# Side-chain edits in a nanobody against an archaeal Lrp/AsnC family regulator

Target, an archaeal Lrp/AsnC family transcriptional regulator: MDEKDQIIIEAMMKNGRISKMELARILGITEAAVRKRIAKLEEKGIILGYKAVIDYKAAGFLASITGIDVDPEKLWYVVEKLRDFDEIKSIWLTTGDHTIMTEILTKRTEELLKVHKEIEKIDGVRRVCPAIIISTLKF

Starting nanobody (VHH): QWQLVESGGGLVQAGGSLRLSCTASGFKVIPNVMGWYRQTAGNEREWVAVIGRGGETFYADSVKGRFTISRDNAKNTVYLQMNSLKPEDTAVYYCAAIPVNKKGPSWGQGTPVTVSS

Here is the predicted structure of the unmutated complex.
Amino acid sequence: MDEKDQIIIEAMMKNGRISKMELARILGITEAAVRKRIAKLEEKGIILGYKAVIDYKAAGFLASITGIDVDPEKLWYVVEKLRDFDEIKSIWLTTGDHTIMTEILTKRTEELLKVHKEIEKIDGVRRVCPAIIISTLKF
Amino acid sequence: QWQLVESGGGLVQAGGSLRLSCTASGFKVIPNVMGWYRQTAGNEREWVAVIGRGGETFYADSVKGRFTISRDNAKNTVYLQMNSLKPEDTAVYYCAAIPVNKKGPSWGQGTPVTVSS
């Protein structure tokens, strides 16, 4: 990954709707060359995808950042099971107090509680620690 | 369609070494989290080693220090170097690809490893 790729990534992190024409102007290269660079970043898995950043409460959703403690020998089994939940929008392995951090989104409180209870039942899950998102103050 | 093909299994004496290979066709290993799992008769498949998109590696406690996962992007292949093998390492070894935003891992057909005492 070179300096031009780094500039593309940083610009897209700030504005995911930045045009290929604007990136081409910034970099002093053709729009076709920008498109080719972006395609390679996607192919390499550096750009994982594109999503809107949403204030979940304003949009009528309930969202939780949920930490999950797991038995080490079950780590990737638990990850596999978590990936099957449509309600889980993001999964990270992290340092700190929890091994797995998730972003969980539902319409109603009852659904969120059910998802958390189902996660608790996965073989290898020791503890489920929800943190409900009250407000989004920066993105 | 994608395929994962494992190779390199076989019979080896305790203390010996084997290198397993997993070649992907129909997709690239780079954009995926790739892993090795193993299964003995009558038991659930257990994870052994995982390599992330950034090259970060994870090992089950039972193999840490003895096994090394790696990948060769030019060959679209993931390796598991197994050293200091023990009879309890006897299993069918499976390669897995864990894609972004798709359910479930994709599995190979497995390669048997037997470690004699």

The site is largely helical. A stretch from target Pro72 to Asp84 presents the hydrophobic Trp76 and Val79 beside the charged Glu80 and Arg83, then leads into a loop bearing Asp86. Target Leu93 lies on a strand, and target Glu43, Lys44, Gly45 and Leu48 form a second patch.

In the starting nanobody, Val33, Trp47, Val50, Phe58 and Ile98 all contact target Trp76. Of the binding loops, CDR1 and CDR2 reach the second patch, while CDR3 lies against target Glu80 and Arg83. Residues are numbered sequentially along each chain, not by an antibody scheme.

All structures and binding effects described here are computed estimates and would have to be confirmed by experiment. Each step is compared with the parent sequence, meaning the best design up to that point.

## Val50Phe

Val50Phe in CDR2 is predicted to weaken binding. The parent's valine rests against target Trp76, whereas the variant cannot be placed reliably on the target. A phenyl ring may be too large for the space beside the tryptophan, although no dependable contacts are available to show this. Val50 stays.

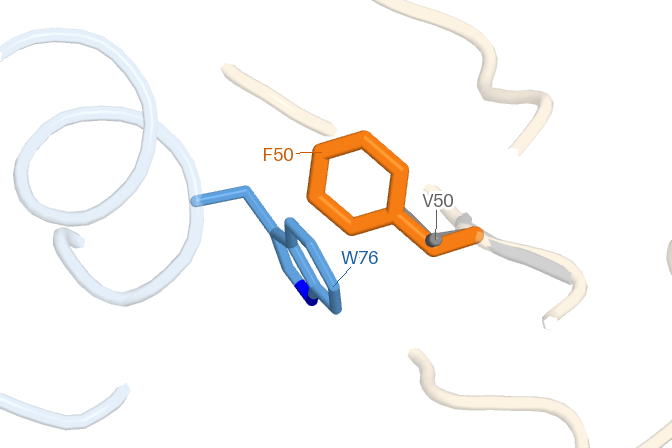
Val50Phe laid onto the parent's pose, with the old side chain in gray, the new one in orange and target Trp76 in blue. The close-ups each come from a single predicted structure, whose polar contacts are dashed; the text counts only contacts that most of the models share.

## Pro31Ala/Pro105Met

Pro31Ala/Pro105Met is predicted to strengthen binding. In CDR1, alanine only grazes target Glu43, Lys44 and Gly45, as proline does. In CDR3, methionine keeps the contact with target Glu80, and the neighboring binder Gly104 gains a backbone hydrogen bond to target Arg83. Removing a rigid proline may let CDR3 settle more closely, but the two edits are not tested separately. Both are carried forward.

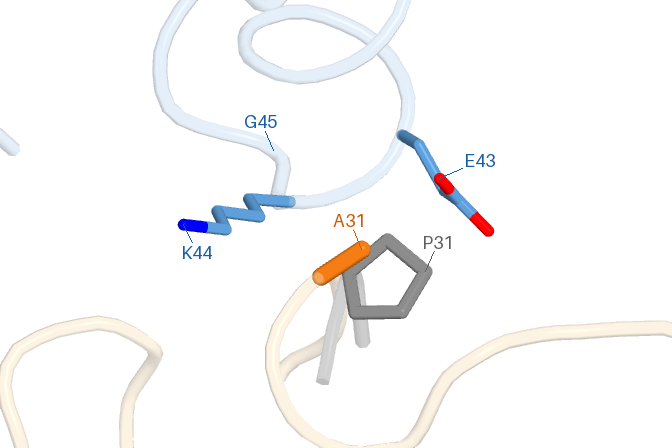
Pro31Ala beside target Glu43, Lys44 and Gly45.

## Arg53Phe/Phe58Trp

With Arg53Phe/Phe58Trp, both in CDR2, computed binding goes down. Phe53 lies against target Leu48 as the arginine does. Trp58 retains the contacts with target Trp76 and Leu93 and adds target Leu75. The contacts therefore do not explain the loss, and touching more of the target is not necessarily an advantage. Neither edit is kept.

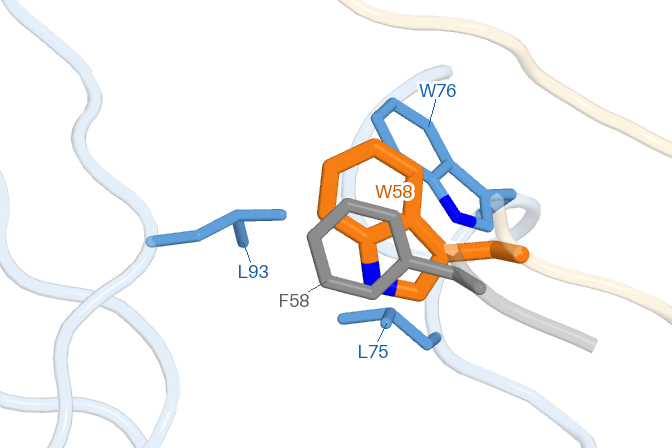
Phe58Trp with target Leu75, Trp76 and Leu93.

## Lys28Arg/Val50Tyr

Lys28Arg/Val50Tyr gives a large predicted loss. In the parent sequence, CDR1 Lys28 forms a salt bridge with target Glu43 and Val50 contacts target Trp76. The variant has no reliable binding geometry. Because arginine preserves the positive charge and phenylalanine alone at position 50 is also unfavorable, the bulky tyrosine is the likelier cause. Both edits are dropped.

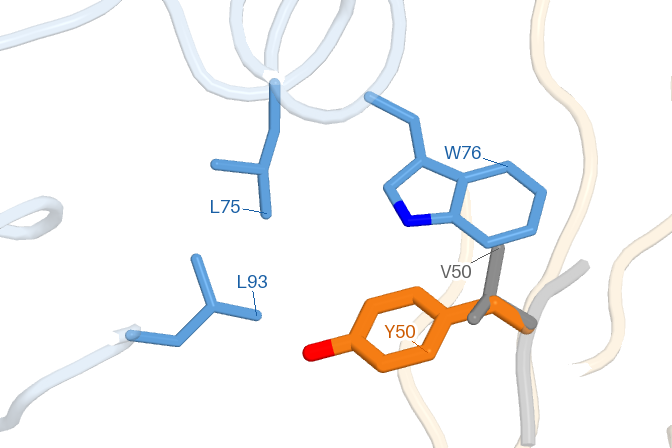
Val50Tyr with target Leu75, Trp76 and Leu93.

## Ile98Tyr/Lys103Thr

The CDR3 pair Ile98Tyr/Lys103Thr is expected to enhance affinity. Tyr98 keeps the isoleucine's contacts with target Trp76 and Arg83 and also reaches target Val79. Thr103 stays against target Asp84 and exchanges the lysine's salt bridge with target Asp86 for a hydrogen bond and close packing.

Elsewhere, binder Gly104 gains a backbone-to-backbone hydrogen bond with target Arg83, and framework Trp107 comes to rest on target Glu80. This suggests a closer fit of the whole loop, which cannot be assigned to either edit alone. Both enter the parent sequence.

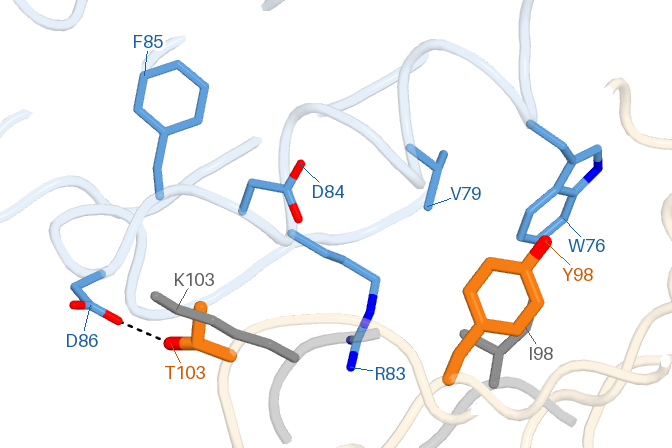
Ile98Tyr/Lys103Thr with target Trp76, Val79, Arg83, Asp84 and Asp86.

## Arg53Gln/Tyr98Trp

Arg53Gln/Tyr98Trp is predicted to be deleterious. The shorter Gln53 makes only marginal contact with target Leu48. Trp98 still meets target Trp76 and Arg83 but no longer Val79, and framework Glu44 loses a hydrogen bond to target Tyr77. Poorer packing at either edited position could be responsible. The parent sequence is unchanged.

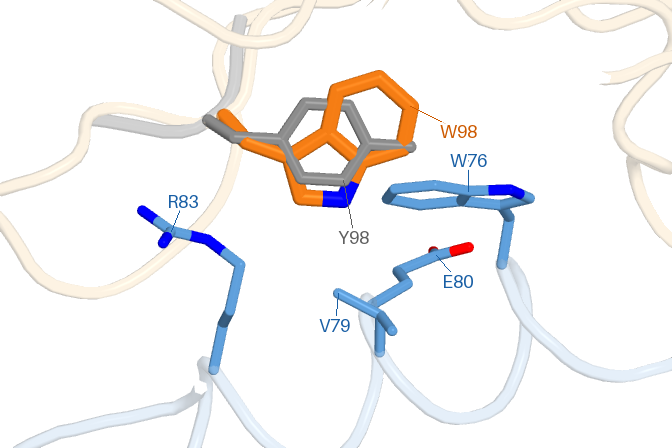
Tyr98Trp with target Trp76, Val79, Glu80 and Arg83.

## Ile30Lys/Gly104Glu

Ile30Lys/Gly104Glu is expected to reduce affinity. In this parent, CDR1 Ile30 only brushes target Glu43 and Lys44, and its replacement brushes just the latter. The contacts change more in CDR3, where Glu104 loses both of the glycine's backbone hydrogen bonds to target Arg83.

The hydrogen bonds from binder Glu44 to target Tyr77 and from binder Thr103 to target Asp86 also disappear, as does binder Trp107's contact with target Glu80. Glycine permits close approaches and backbone angles that other residues disfavor, so a side chain here may displace the loop. Neither edit is retained.

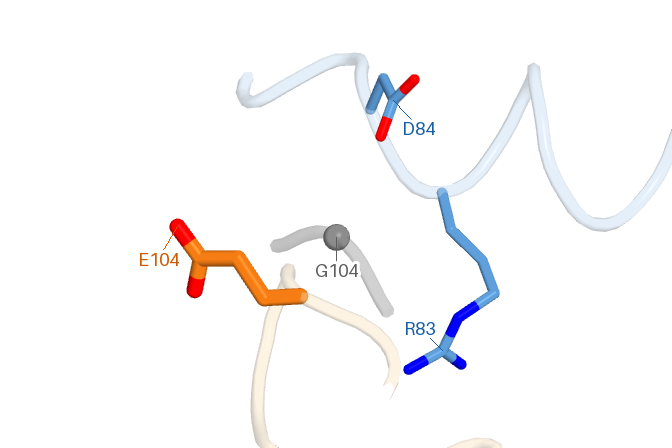
Gly104Glu beside target Arg83 and Asp84.

## Tyr98Gly/Gly104Glu

With Tyr98Gly/Gly104Glu, computed binding goes down sharply. No trustworthy pose is obtained. The first edit removes the side chain spanning target Trp76, Val79 and Arg83, and the second replaces the glycine bonded to that same arginine. Two CDR3 anchors are plausibly disturbed at once, and the variant is set aside.

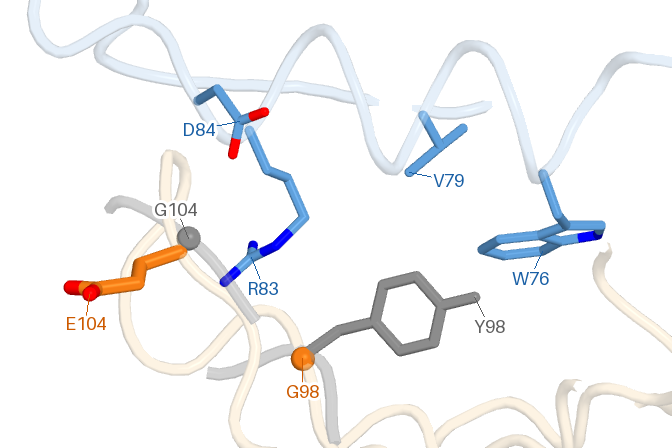
Tyr98Gly/Gly104Glu laid onto the parent's pose, with target Trp76, Val79, Arg83 and Asp84.

## Tyr98Phe/Thr103Leu

Tyr98Phe/Thr103Leu is predicted to weaken binding greatly. The variant's position on the target is uncertain. Each edit removes a hydroxyl group: phenylalanine keeps the ring that meets target Trp76, Val79 and Arg83 in the parent, while a leucine side chain cannot hydrogen-bond to target Asp86. A nonpolar group may suit that acidic spot poorly, but the effects cannot be separated. The parent sequence stands.

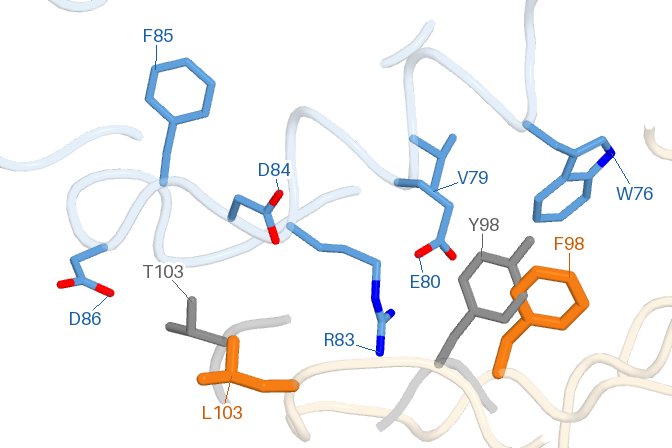
Tyr98Phe/Thr103Leu with target Trp76, Val79, Arg83, Asp84 and Asp86.

## Tyr98Met

Tyr98Met gives a large predicted gain. Methionine contacts target Trp76, Val79 and Arg83, just as tyrosine does, so the identity of its partners does not explain the difference. Its flexible, unbranched side chain may follow this surface better than a rigid ring, fitting between the hydrophobic residues and the arginine's aliphatic stem. As the only edit in this step, it accounts for the gain, and Met98 is carried forward.

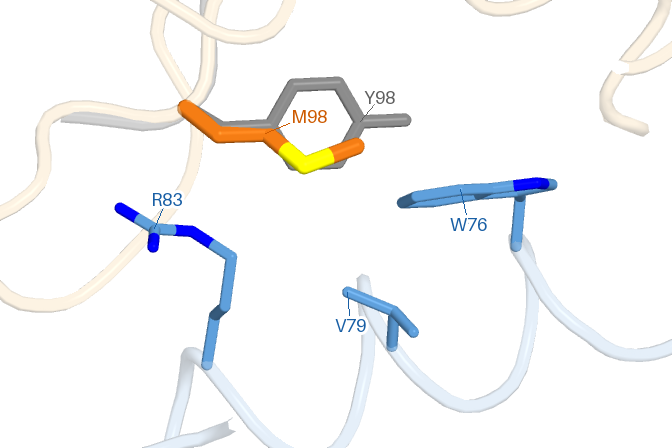
Tyr98Met with target Trp76, Val79 and Arg83.

## Phe58Val

Phe58Val is predicted to be deleterious. The CDR2 phenylalanine bridges target Trp76 and Leu93, whereas valine scarcely reaches the first and loses the second. Framework Tyr37 gains a contact with target Glu80, apparently without compensating. Valine is probably too short to cover this hydrophobic surface, and Phe58 is retained.

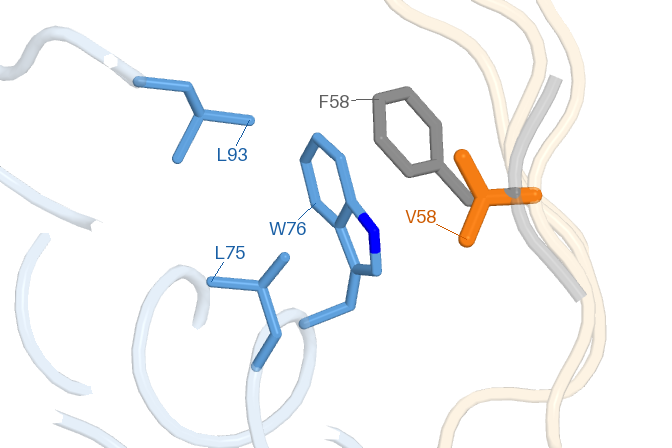
Phe58Val with target Leu75, Trp76 and Leu93.

## Met105Tyr

Met105Tyr is expected to reduce affinity substantially. Tyrosine keeps the contact with target Glu80 and adds one with target Arg83, but binder Met98 loses its hold on target Val79. The ring may crowd this part of CDR3 and shift Met98, exchanging a hydrophobic contact for a less useful one. Met105 remains in the parent sequence.

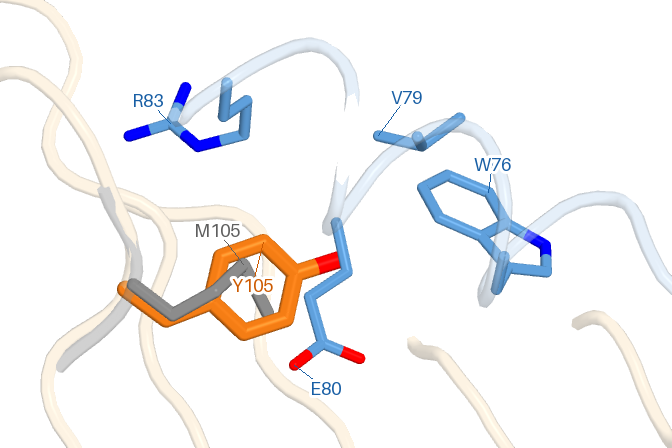
Met105Tyr with target Trp76, Val79, Glu80 and Arg83.

## Val50Ile/Met98Tyr

For Val50Ile/Met98Tyr, the result is a large predicted loss. The contacts offer no explanation, since Ile50 still meets target Trp76 and Tyr98 still meets target Trp76, Val79 and Arg83. However, Met98Tyr reverses an edit with a large predicted benefit of its own, which could be enough to account for the result. The effect of Ile50 is unresolved, and neither edit is kept.

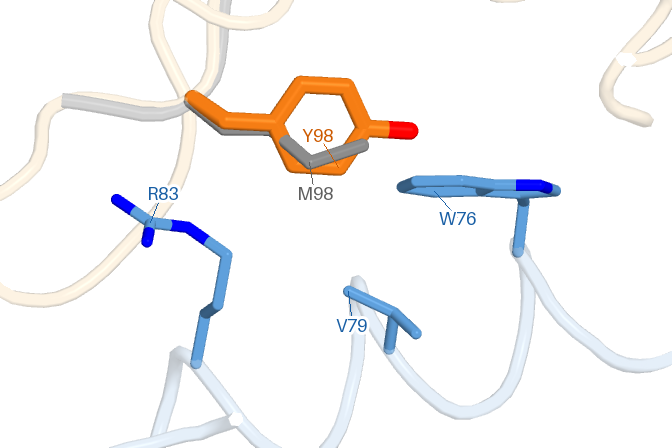
Met98Tyr with target Trp76, Val79 and Arg83.

## Gly104Gln/Met105Asn

Gly104Gln/Met105Asn is predicted to be strongly deleterious. Gln104 only skims target Arg83 and Asp84, without the glycine's backbone bonds. Asn105 forms a hydrogen bond to target Arg83 but gives up the packing on target Glu80.

Binder Tyr37 also loses its hydrogen bond to the backbone of target Trp76, while binder Glu44 and Met98 cease to pack against target Tyr77 and Val79, respectively. One new polar contact seems unable to offset this wider loosening. The pair is discarded.

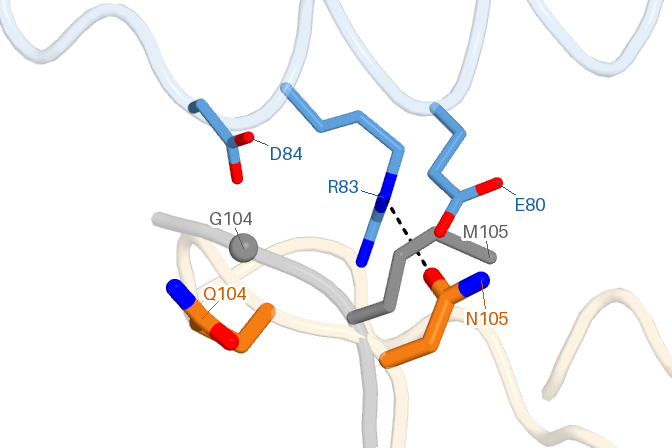
Gly104Gln/Met105Asn with target Glu80, Arg83 and Asp84.

## Thr103Trp/Gly104Lys

After Thr103Trp/Gly104Lys, computed binding goes down markedly. Trp103 rests on target Asp86 without the threonine's hydrogen bond or its contact with target Asp84. Lys104 loses the backbone bonds to target Arg83 and may also be repelled by its charge.

Binder Phe58 gains target Leu75, but binder Tyr37 loses its bond to target Trp76, and binder Glu44 and Arg53 lose their packing on target Tyr77 and Leu48. Added bulk in CDR3 may thus shift the whole interface. The parent sequence is kept.

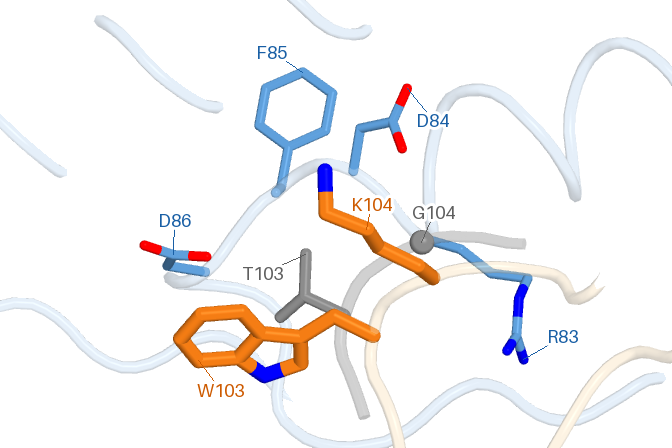
Thr103Trp/Gly104Lys with target Arg83, Asp84, Phe85 and Asp86.

## Phe58Leu/Thr103Lys

Phe58Leu/Thr103Lys is predicted to weaken binding considerably. Leu58 contacts target Trp76 but, like valine, misses target Leu93. Lys103 stays against target Asp84 and restores the salt bridge to target Asp86 in place of the threonine's hydrogen bond. Framework Tyr37 and Glu44 lose their hydrogen bonds to target Trp76 and Tyr77. Either edit may contribute, and the charge pairing does not rescue the combination. Both are rejected.

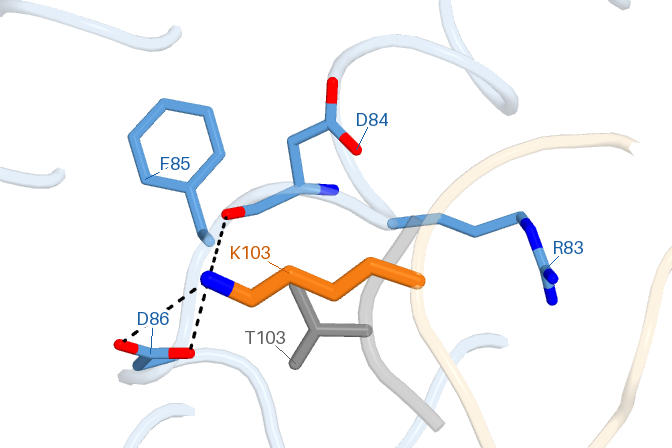
Thr103Lys with target Arg83, Asp84, Phe85 and Asp86.

## Lys102Gln/Gly104Glu

Lys102Gln/Gly104Glu brings a large predicted loss. Gln102 preserves the lysine's hydrogen bond to target Arg83, which is made through the backbone. Glu104 again lacks the glycine's bonds to that arginine, despite its complementary charge. Binder Tyr37 and Thr103 lose their hydrogen bonds to target Trp76 and Asp86, and binder Met98 leaves target Val79. The recurring pattern points to position 104, although it is never edited alone. Neither edit is adopted.

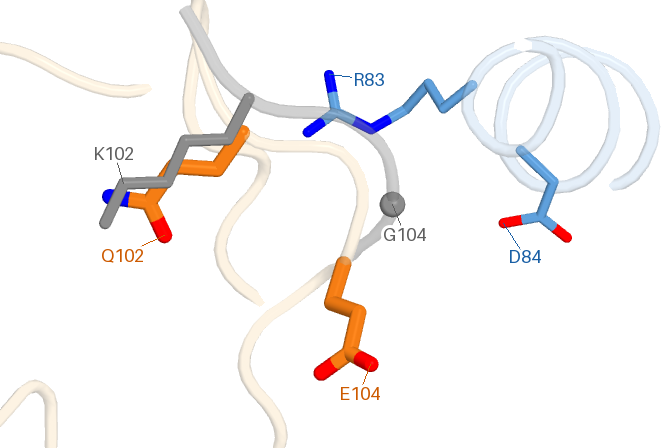
Lys102Gln/Gly104Glu with target Arg83 and Asp84.

## Pro31Ala/Ile98Met/Lys103Thr/Pro105Met

The best design of the series carries these four edits and is predicted to bind far more strongly than the starting nanobody.

Final sequence: QWQLVESGGGLVQAGGSLRLSCTASGFKVIANVMGWYRQTAGNEREWVAVIGRGGETFYADSVKGRFTISRDNAKNTVYLQMNSLKPEDTAVYYCAAMPVNKTGMSWGQGTPVTVSS

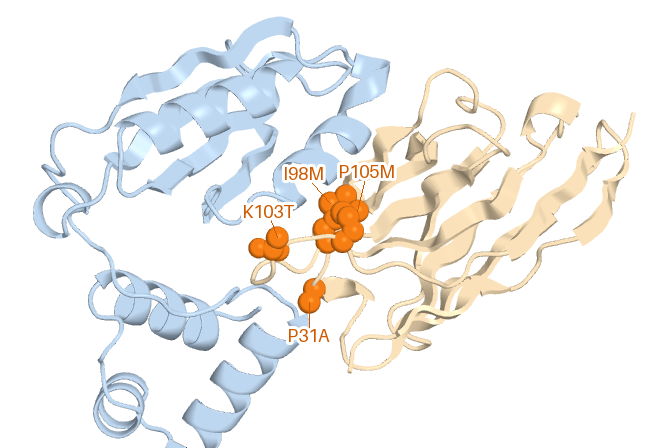
The whole final complex, with the target in pale blue, the binder in pale orange and the side chains that differ from the start as orange spheres.

## What the predictions favor at this site

The predictions favor closely fitted hydrophobic side chains around target Trp76. Alongside binder Val33 and Trp47, this means a compact valine at 50, a phenylalanine at 58 that reaches target Leu93, and a flexible methionine at 98 that also meets target Val79 and Arg83. Met98 has the clearest support from a single edit.

Around target Arg83 and Asp86, they favor a CDR3 held by hydrogen bonds. The backbones of binder Pro99, Lys102 and Gly104 engage the arginine, a small polar threonine at 103 engages the aspartate, and Met105 lies on target Glu80. Binder Lys28 and Glu44 add salt bridges to target Glu43 and Lys81, though their individual value is untested.

Single edits argue against phenylalanine at binder position 50, valine at 58 and tyrosine at 105. Paired edits, with less certainty, argue against tyrosine at 50, large residues at 103 and every tested replacement of Gly104. Overall, the predictions favor shape fit and intact backbone hydrogen bonds over added bulk or extra charge pairs.